# Designing a minibinder against ThiS

The target is the thiamine biosynthesis protein ThiS from Rheinheimera.

Target sequence: MLRPAVSTVLLSYQQLPHSINPSRRITTCCSSGVAIMHITVNDDPFQLEAVSTVEQLVTRLGLDPNGLAVAINNNVLAKRLWPEHRLAPADAVQFFQLVTGG

Starting binder sequence: SSEELEEKYQRYRSLQKKILSGKFKNKEEFEKEISSLINGFIKELKKANPKDVEKYQDIFIEELAEVYLKAKQ

Here is the predicted structure of the unmutated complex.
């Protein structure tokens, strides 16, 4: 593990595949017992299961929780609350991450 | 040393207050200065108490996120 140079920058971070091919080939209209809700992540549309916590969203996005902050509707949510905070439809989620130099 | 950590933390707090009050003339220069203080704090913390590094990284990013959100609107 190496730390050659240290640099910290306040960033909004987003890494989302949001382009989905709406091909007709495999269209299904069934709800498999999981409701879907729409939120935004760094101003981009995002879909997830309606019963999802902030911790689950971070995991789904593959983000490193160390040095990561989340704001819900312009209110920062403390990391210790991530496992218990359920997202609601139309929530505006923003991620902020410290960038350590390398 | 504990004195160096406290000094860096107080400077960081002073810069936060300037951002919140809108009393800064160059956003990029100000962000560079606050990042330098954080990097210096973490570097000294790794020497003095490395087990607390992740805790303070979370504190810093959460506080900076609050500052950023207030400064943006």
């Amino acid at each position: 593990m190496l730390r050659p140079a240290v640099s910290t920058v306040l960033l909004s971070y987003q890494q989302l595949p949001h382009s989905i091919n709406p091909s007709r080939r495999i269209t299904t209209c069934c709800s498999s017992g999981v409701a879907i809700m729409h939120i935004t992540v760094n101003d981009d549309p995002f879909q997830l299961e309606a019963v999802s916590t902030v911790e689950q969203l971070v995991t789904r996005l593959g983000l490193d929780p160390n040095g990561l902050a989340v704001a819900i509707n312009n209110n920062v949510l403390a990391k210790r609350l991530w496992p218990e905070h359920r997202l609601a439809p139309a929530d505006a989620v923003q991620f902020f991450q410290l960038v350590t130099g390398g | 040393s504990s004195e160096e950590l406290e000094e860096k933390y107080q400077r960081y707090r002073s810069l936060q207050k300037k951002i919140l009050s809108g009393k800064f003339k160059n956003k990029e220069e100000f962000e560079k200065e606050i990042s330098s203080l954080i990097n210096g704090f973490i570097k000294e913390l790794k020497k003095a108490n490395p087990k607390d590094v992740e805790k303070y990284q979370d504190i810093f990013i959460e506080e900076l996120a609050e500052v950023y959100l207030k400064a943006k609107q």

All structures and binding outcomes here are computed predictions, and none has been tested by experiment.

## 1. What happens when the binder has leucine in place of Ile38, serine in place of Gln57 and tryptophan in place of Ile61?

Computed binding goes down, so the starting design remains the reference, the best so far. Trp61 keeps isoleucine's contacts, reaches target Val9 and hydrogen-bonds to the backbone of Gly67 and Phe96. Leu38 trades target Thr8 for Leu98, which the short Ser57 releases. The binder shifts, losing hydrogen bonds from its Asn39 and Asp58, perhaps to accommodate the bulky ring.

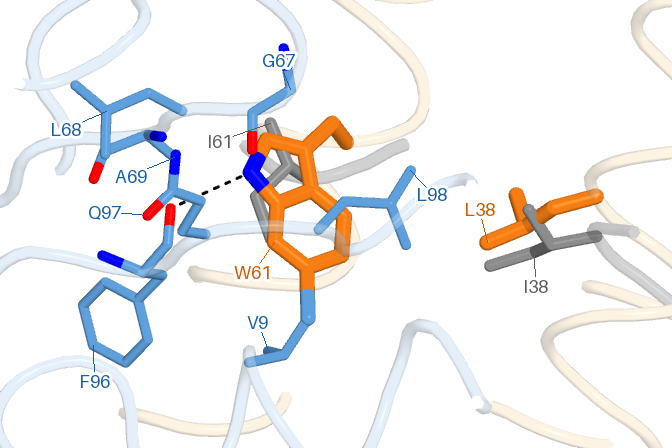
Trp61 and Leu38 near target Gly67, Phe96 and Leu98, with old side chains gray, new ones orange and target residues blue. Each close-up shows one of several predicted models, with close polar atoms joined by dashes; the text goes by what most predictions agree on, which may be fewer bonds.

## 2. How does the binder fare with proline in place of Glu54 and valine in place of Ala65?

This mutant is a better predicted binder and becomes the reference. On the third helix, Val65 keeps alanine's contact with target Phe96 and adds Val76, plausibly filling hydrophobic space. Glu54 only grazed target Asn66, and Pro54 has no lasting contact. The binder settles differently, leaving target Thr8, while its Lys27 now lies against Phe96 and hydrogen-bonds to Asn42 and the Phe95 backbone.

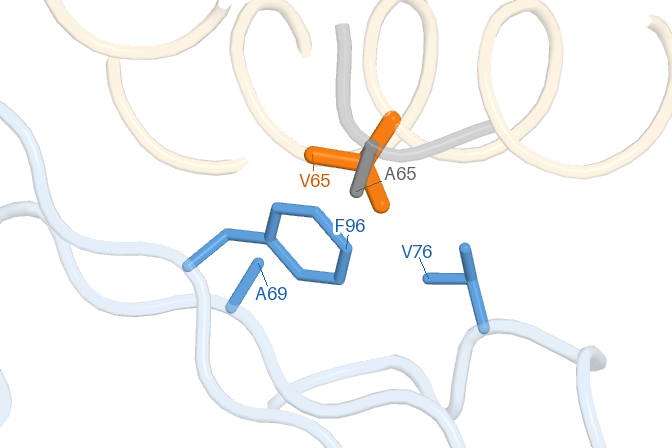
Valine in place of Ala65, beside target Ala69, Val76 and Phe96.

## 3. What about glutamine in place of Glu31, aspartate in place of Asn39, glutamate in place of Asp58 and phenylalanine in place of Leu69?

Computed binding drops sharply. Phe69 extends from target Asn74 to Ala71, Gln94 and Phe96, but polar links disappear. Gln31 and Asp39 lose hydrogen bonds to the target backbone at Gln97 and Val99, and Glu58, despite keeping its charge, loses the salt bridge to target Lys79. The binder moves, and its Lys27 disengages.

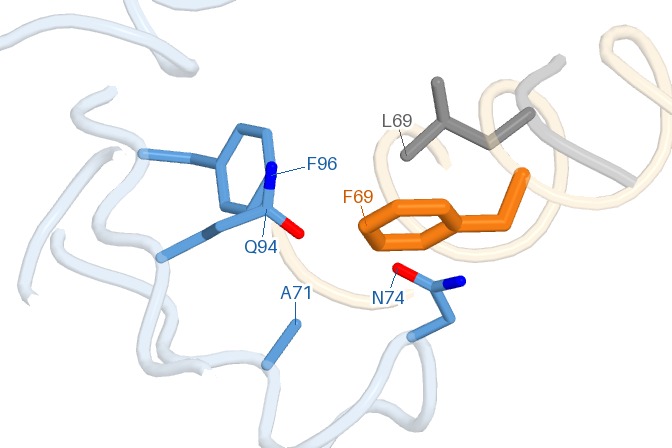
Phenylalanine in place of Leu69 near target Ala71, Asn74, Gln94 and Phe96, with the old binder laid onto the new pose.

## 4. What comes of tyrosine in place of Phe30 and alanine in place of Val65?

The result is a poorer predicted binder. Tyr30 loses the contact phenylalanine made with target Phe96, and Ala65 no longer reaches target Val76. The pose changes, undoing the contacts of binder Lys27. Both an added hydroxyl and a smaller side chain could weaken packing on this hydrophobic surface.

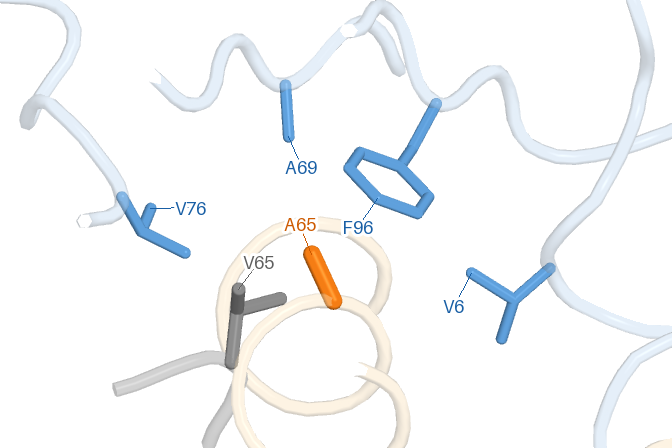
Alanine in place of Val65, with target Ala69, Val76 and Phe96.

## 5. What is the effect of leucine in place of Ile42, methionine in place of Ile59 and leucine in place of Ile61?

Computed binding falls a long way. Binder positions 42 and 59 have no stable target contact before or after. Leu61 keeps target Leu68, Ala69 and Leu98 and adds Gly67, yet the binder shifts and its Lys27 detaches. Contacts at the substituted positions do not explain the loss.

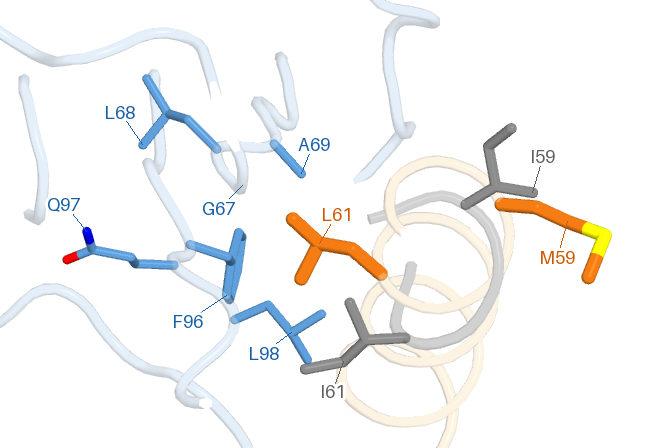
Leu61 and Met59 with target Gly67, Ala69 and Leu98, the old binder laid onto the new pose.

## 6. How does a mutant do with alanine in place of Glu4, isoleucine in place of Glu31 and alanine in place of Glu66?

Computed binding goes up, making this the new reference. On the second helix, Ile31 still rests against target Phe96 but gives up glutamate's hydrogen bond to the Gln97 backbone. Binder position 4 stays off the interface, and position 66 still only brushes target Val76. A nonpolar neighbour may suit Phe96, though shedding negative charge could also matter.

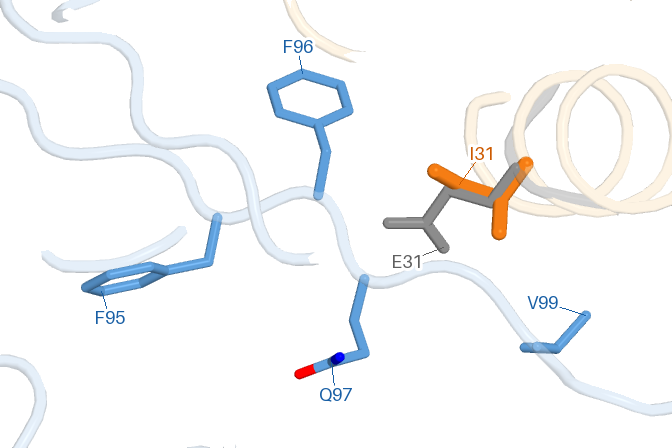
Isoleucine in place of Glu31, beside target Phe96, Gln97 and Val99.

## 7. What follows from isoleucine in place of Phe24, leucine in place of Ile61 and asparagine in place of Lys72?

This is a much poorer predicted binder. Leu61 again adds target Gly67, while binder positions 24 and 72 remain without steady target contacts. The pose moves and binder Lys27 lets go. Phe24 sits in the loop before the second helix and might help position it, but the contacts cannot establish that.

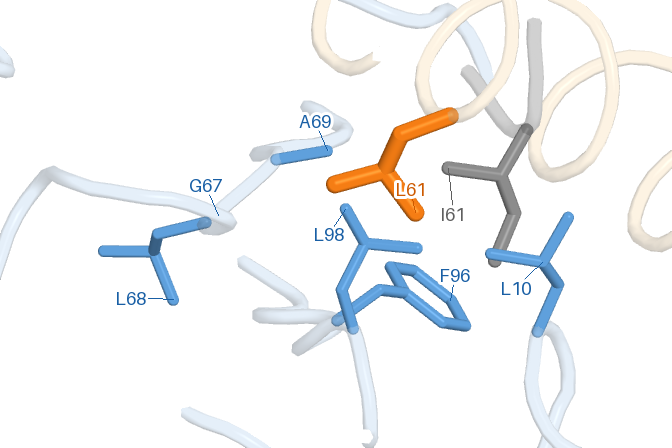
Leucine in place of Ile61 near target Gly67, Ala69 and Leu98, with the old binder laid onto the new pose.

## 8. What if the binder has valine in place of Ile31, glutamate in place of Ser36, valine in place of Ile61 and isoleucine in place of Ala66?

Computed binding goes down steeply. Val61 leaves target Leu68 and gains Gly67, Phe96 and Gln97, Ile66 packs against target Val76, and Glu36, like serine, holds no contact. The shorter Val31 loses target Phe96, as does binder Lys27 in the shifted pose. Gains on the third helix apparently cannot offset losses on the second.

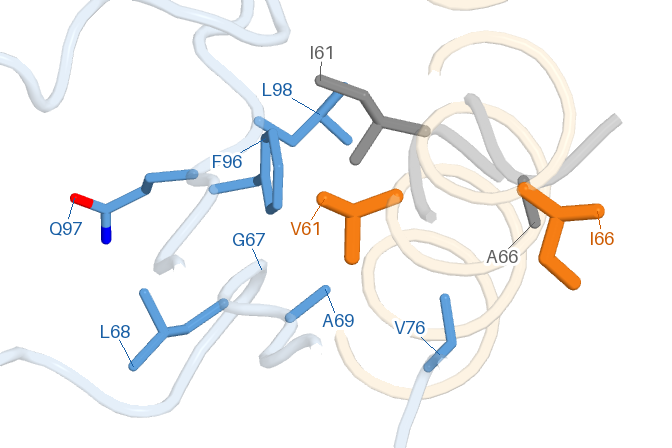
Val61 and Ile66 with target Ala69, Val76, Phe96 and Leu98, the old binder laid onto the new pose.

## 9. What results from arginine in place of Ser36, alanine in place of Leu37, arginine in place of Lys70 and asparagine in place of Lys72?

The mutant is a better predicted binder and takes over as the reference. None of these binder positions held a target contact before, and only Arg36 gains one, with the target's terminal Gly102. Its long side chain may extend the interface, though the other substitutions could contribute indirectly.

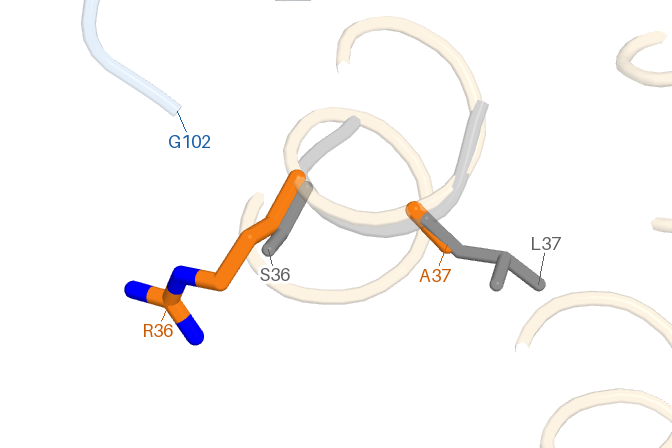
Arg36 and Ala37, shown with target Gly102.

## 10. What happens with methionine in place of Phe30, arginine in place of Ser35 and asparagine in place of Leu69?

Computed binding drops greatly, and no reliable pose emerges. In the reference, Phe30 meets target Phe96, Leu69 meets Asn74 and Phe96, and Ser35 nestles against Leu98 and Val99, hydrogen-bonding to the latter's backbone. Arginine may crowd that spot and asparagine may be too polar, but the new contacts are unknown.

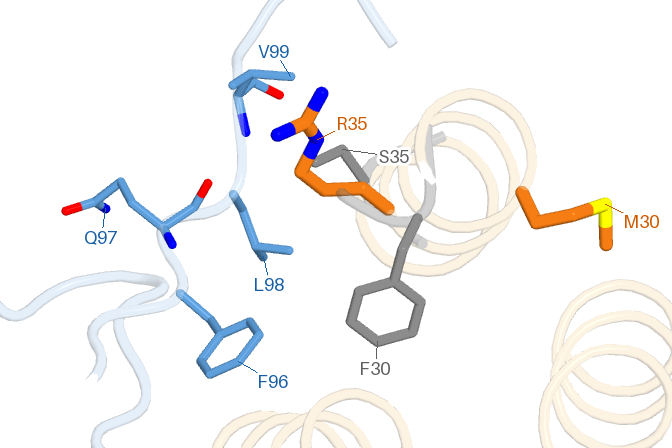
Arg35 and Met30 near target Phe96, Leu98 and Val99, with the mutant laid onto the reference's pose.

## 11. How does the binder do with glycine in place of Ser35 and lysine in place of Glu62?

It is a far poorer predicted binder, with no dependable pose. Glycine removes the serine side chain beside target Val99 and tends to loosen helices. Glu62 lay against target Val76 and Ala78 and accepted a hydrogen bond from the Lys79 backbone. A lysine side chain cannot do that, and might repel Lys79.

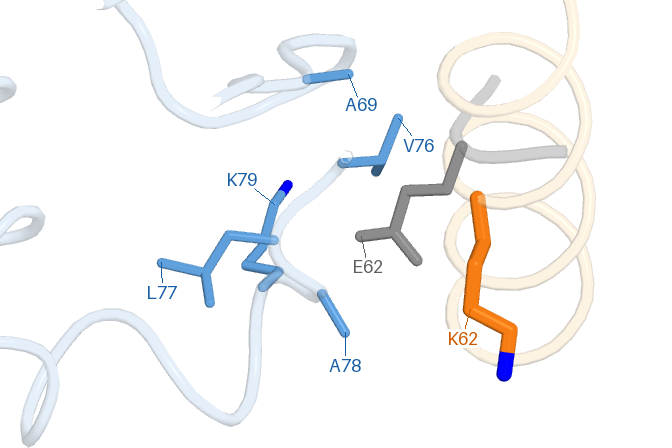
Lysine in place of Glu62 near target Val76, Ala78 and Lys79, with the mutant laid onto the reference's pose.

## 12. What about methionine in place of Glu62 and valine in place of Leu69?

Computed binding goes down heavily. Met62 preserves packing with target Val76 and Ala78 but lacks the hydrogen bond to Lys79. The shorter Val69 loses target Phe96 and only skims Asn74. The binder shifts and its Lys27 comes away, suggesting that glutamate's polar tip, leucine's reach or both help hold the pose.

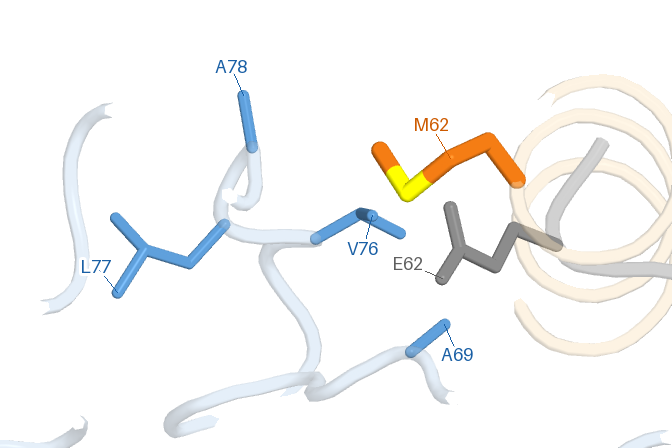
Methionine in place of Glu62 near target Val76 and Ala78, with the old binder laid onto the new pose.

## 13. What comes of leucine in place of Ile42, glycine in place of Lys51 and arginine in place of Gln57?

Computed binding rises, and this mutant becomes the reference. Arg57 keeps glutamine's contact with target Leu98 and stretches to the loop at Asn66 and Gly67. Binder positions 42 and 51 remain off the interface, so arginine's reach is a plausible explanation, though it is not tested alone.

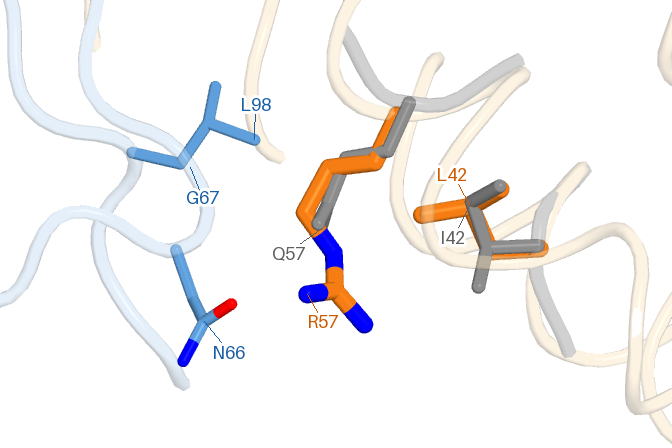
Arg57 and Leu42, with target Asn66, Gly67 and Leu98.

## 14. What is the effect of methionine in place of Phe30 and tyrosine in place of Leu69?

The outcome is a much poorer predicted binder. Tyr69 keeps target Asn74 and adds Ala71 and Phe96, but Met30 loses Phe96 and binder Lys27 detaches as the pose changes. As in mutant 3, a ring at position 69 gains local contacts while the second helix loses its own.

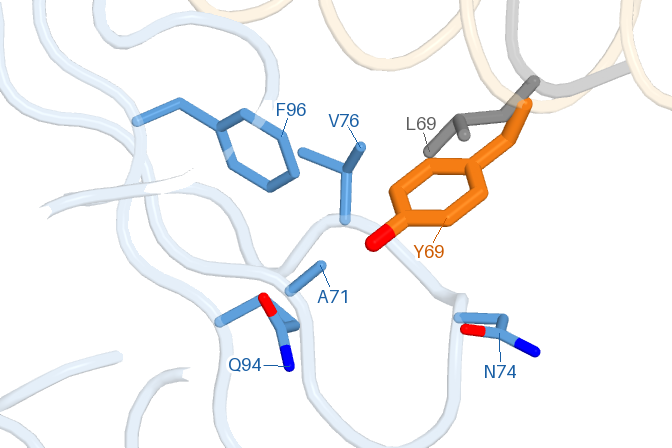
Tyrosine in place of Leu69 near target Ala71, Asn74 and Phe96, with the old binder laid onto the new pose.

## 15. How does a mutant fare with glutamate in place of Ile31, glutamate in place of Arg57 and alanine in place of Val65?

Computed binding falls sharply. Glu31 loses target Phe96 and Val99, Glu57 keeps Leu98 but leaves Asn66 and Gly67, and Ala65 loses Val76. The binder shifts, releasing its Lys27 contacts. Each substitution removes packing at a position changed in an earlier improvement, so their costs may add up.

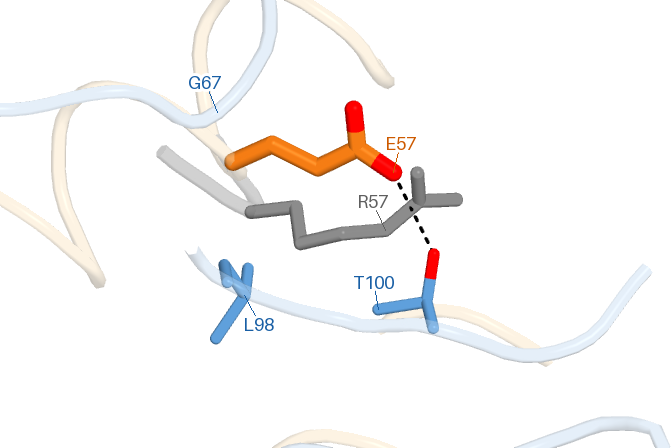
Glutamate in place of Arg57 near target Gly67 and Leu98, with the old binder laid onto the new pose.

## 16. What happens with arginine in place of Lys27 and leucine in place of Ile61?

Computed binding stays about level, and the reference is kept. Arg27 reproduces lysine's hydrogen bonds to target Asn42 and Phe95 and its packing on Phe96. Leu61 adds target Gly67, while binder Arg57 comes near the similarly charged target Lys79. Leucine is tolerated here, so it may not be what hurt mutants 5 and 7.

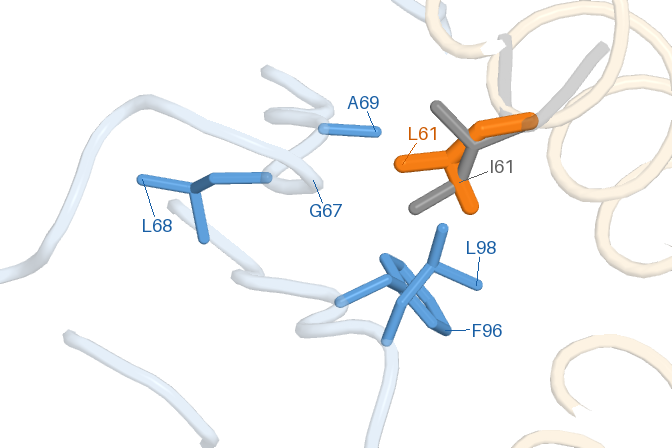
Leucine in place of Ile61, beside target Gly67, Leu68, Ala69 and Leu98.

## 17. What follows from glutamate in place of Lys27 and isoleucine in place of Asp58?

This mutant is a far poorer predicted binder. Glu27 cannot donate lysine's hydrogen bonds and leaves the target. Ile58 still touches target Lys79 but cannot form a salt bridge. As the pose shifts, binder Phe30 and Ile31 lose target Phe96, and Ile34 loses Leu98, suggesting that the charged residues help keep the hydrophobic face aligned.

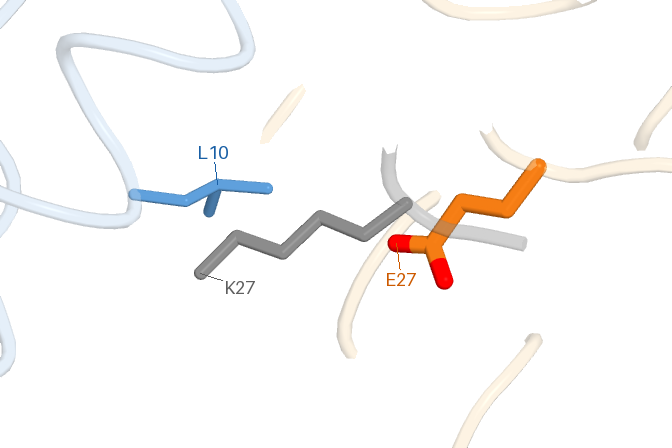
Glutamate in place of Lys27 with target Leu10, the old binder laid onto the new pose.

## What does this target want from a binder?

The best design is mutant 13, which carries the substitutions of mutants 2, 6, 9 and 13 and is a far better predicted binder than the start.

Final binder sequence: SSEALEEKYQRYRSLQKKILSGKFKNKEEFIKEISRAINGFLKELKKANPGDVPKYRDIFIEELVAVYLRANQ

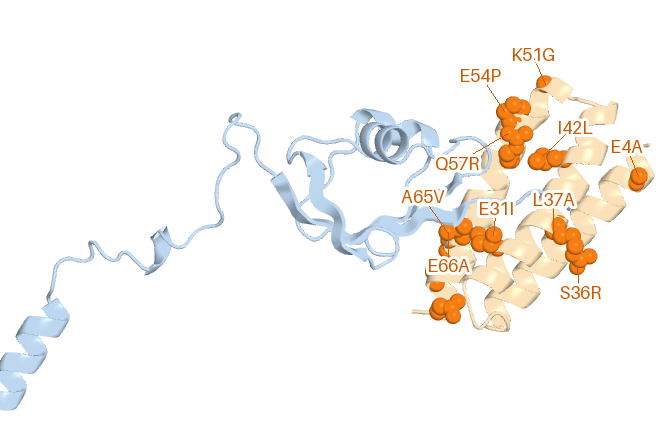
The final complex, with the target pale blue, the binder pale orange and side chains that differ from the start as orange spheres.

The predictions favor a hydrophobic face spanning the binder's second and third helices. Binder Phe30, Ile31, Val65 and Tyr68 surround target Phe96, while Ile34, Ile38 and Ile61 cover Leu98. Val65 also reaches target Val76, and Leu69 meets Asn74.

Around that face, they favor a long, positive hydrogen-bond donor at binder position 27, lysine or arginine, for target Asn42 and Phe95. Binder Ser35 and Asn39 hydrogen-bond to the target's Val99 backbone, Asp58 and Glu62 engage Lys79, and Arg57 reaches the Asn66 loop.

They disfavor mutants that reverse the charge at binder position 27 or 62, replace Phe30, Ser35 or Asp58, shrink Ile31 or Val65, or put rings at 61 or 69. These substitutions all came with others, so individual blame is uncertain. Above all, the predictions favor keeping both helices seated: extra local contacts never compensate when Lys27 comes away from the target.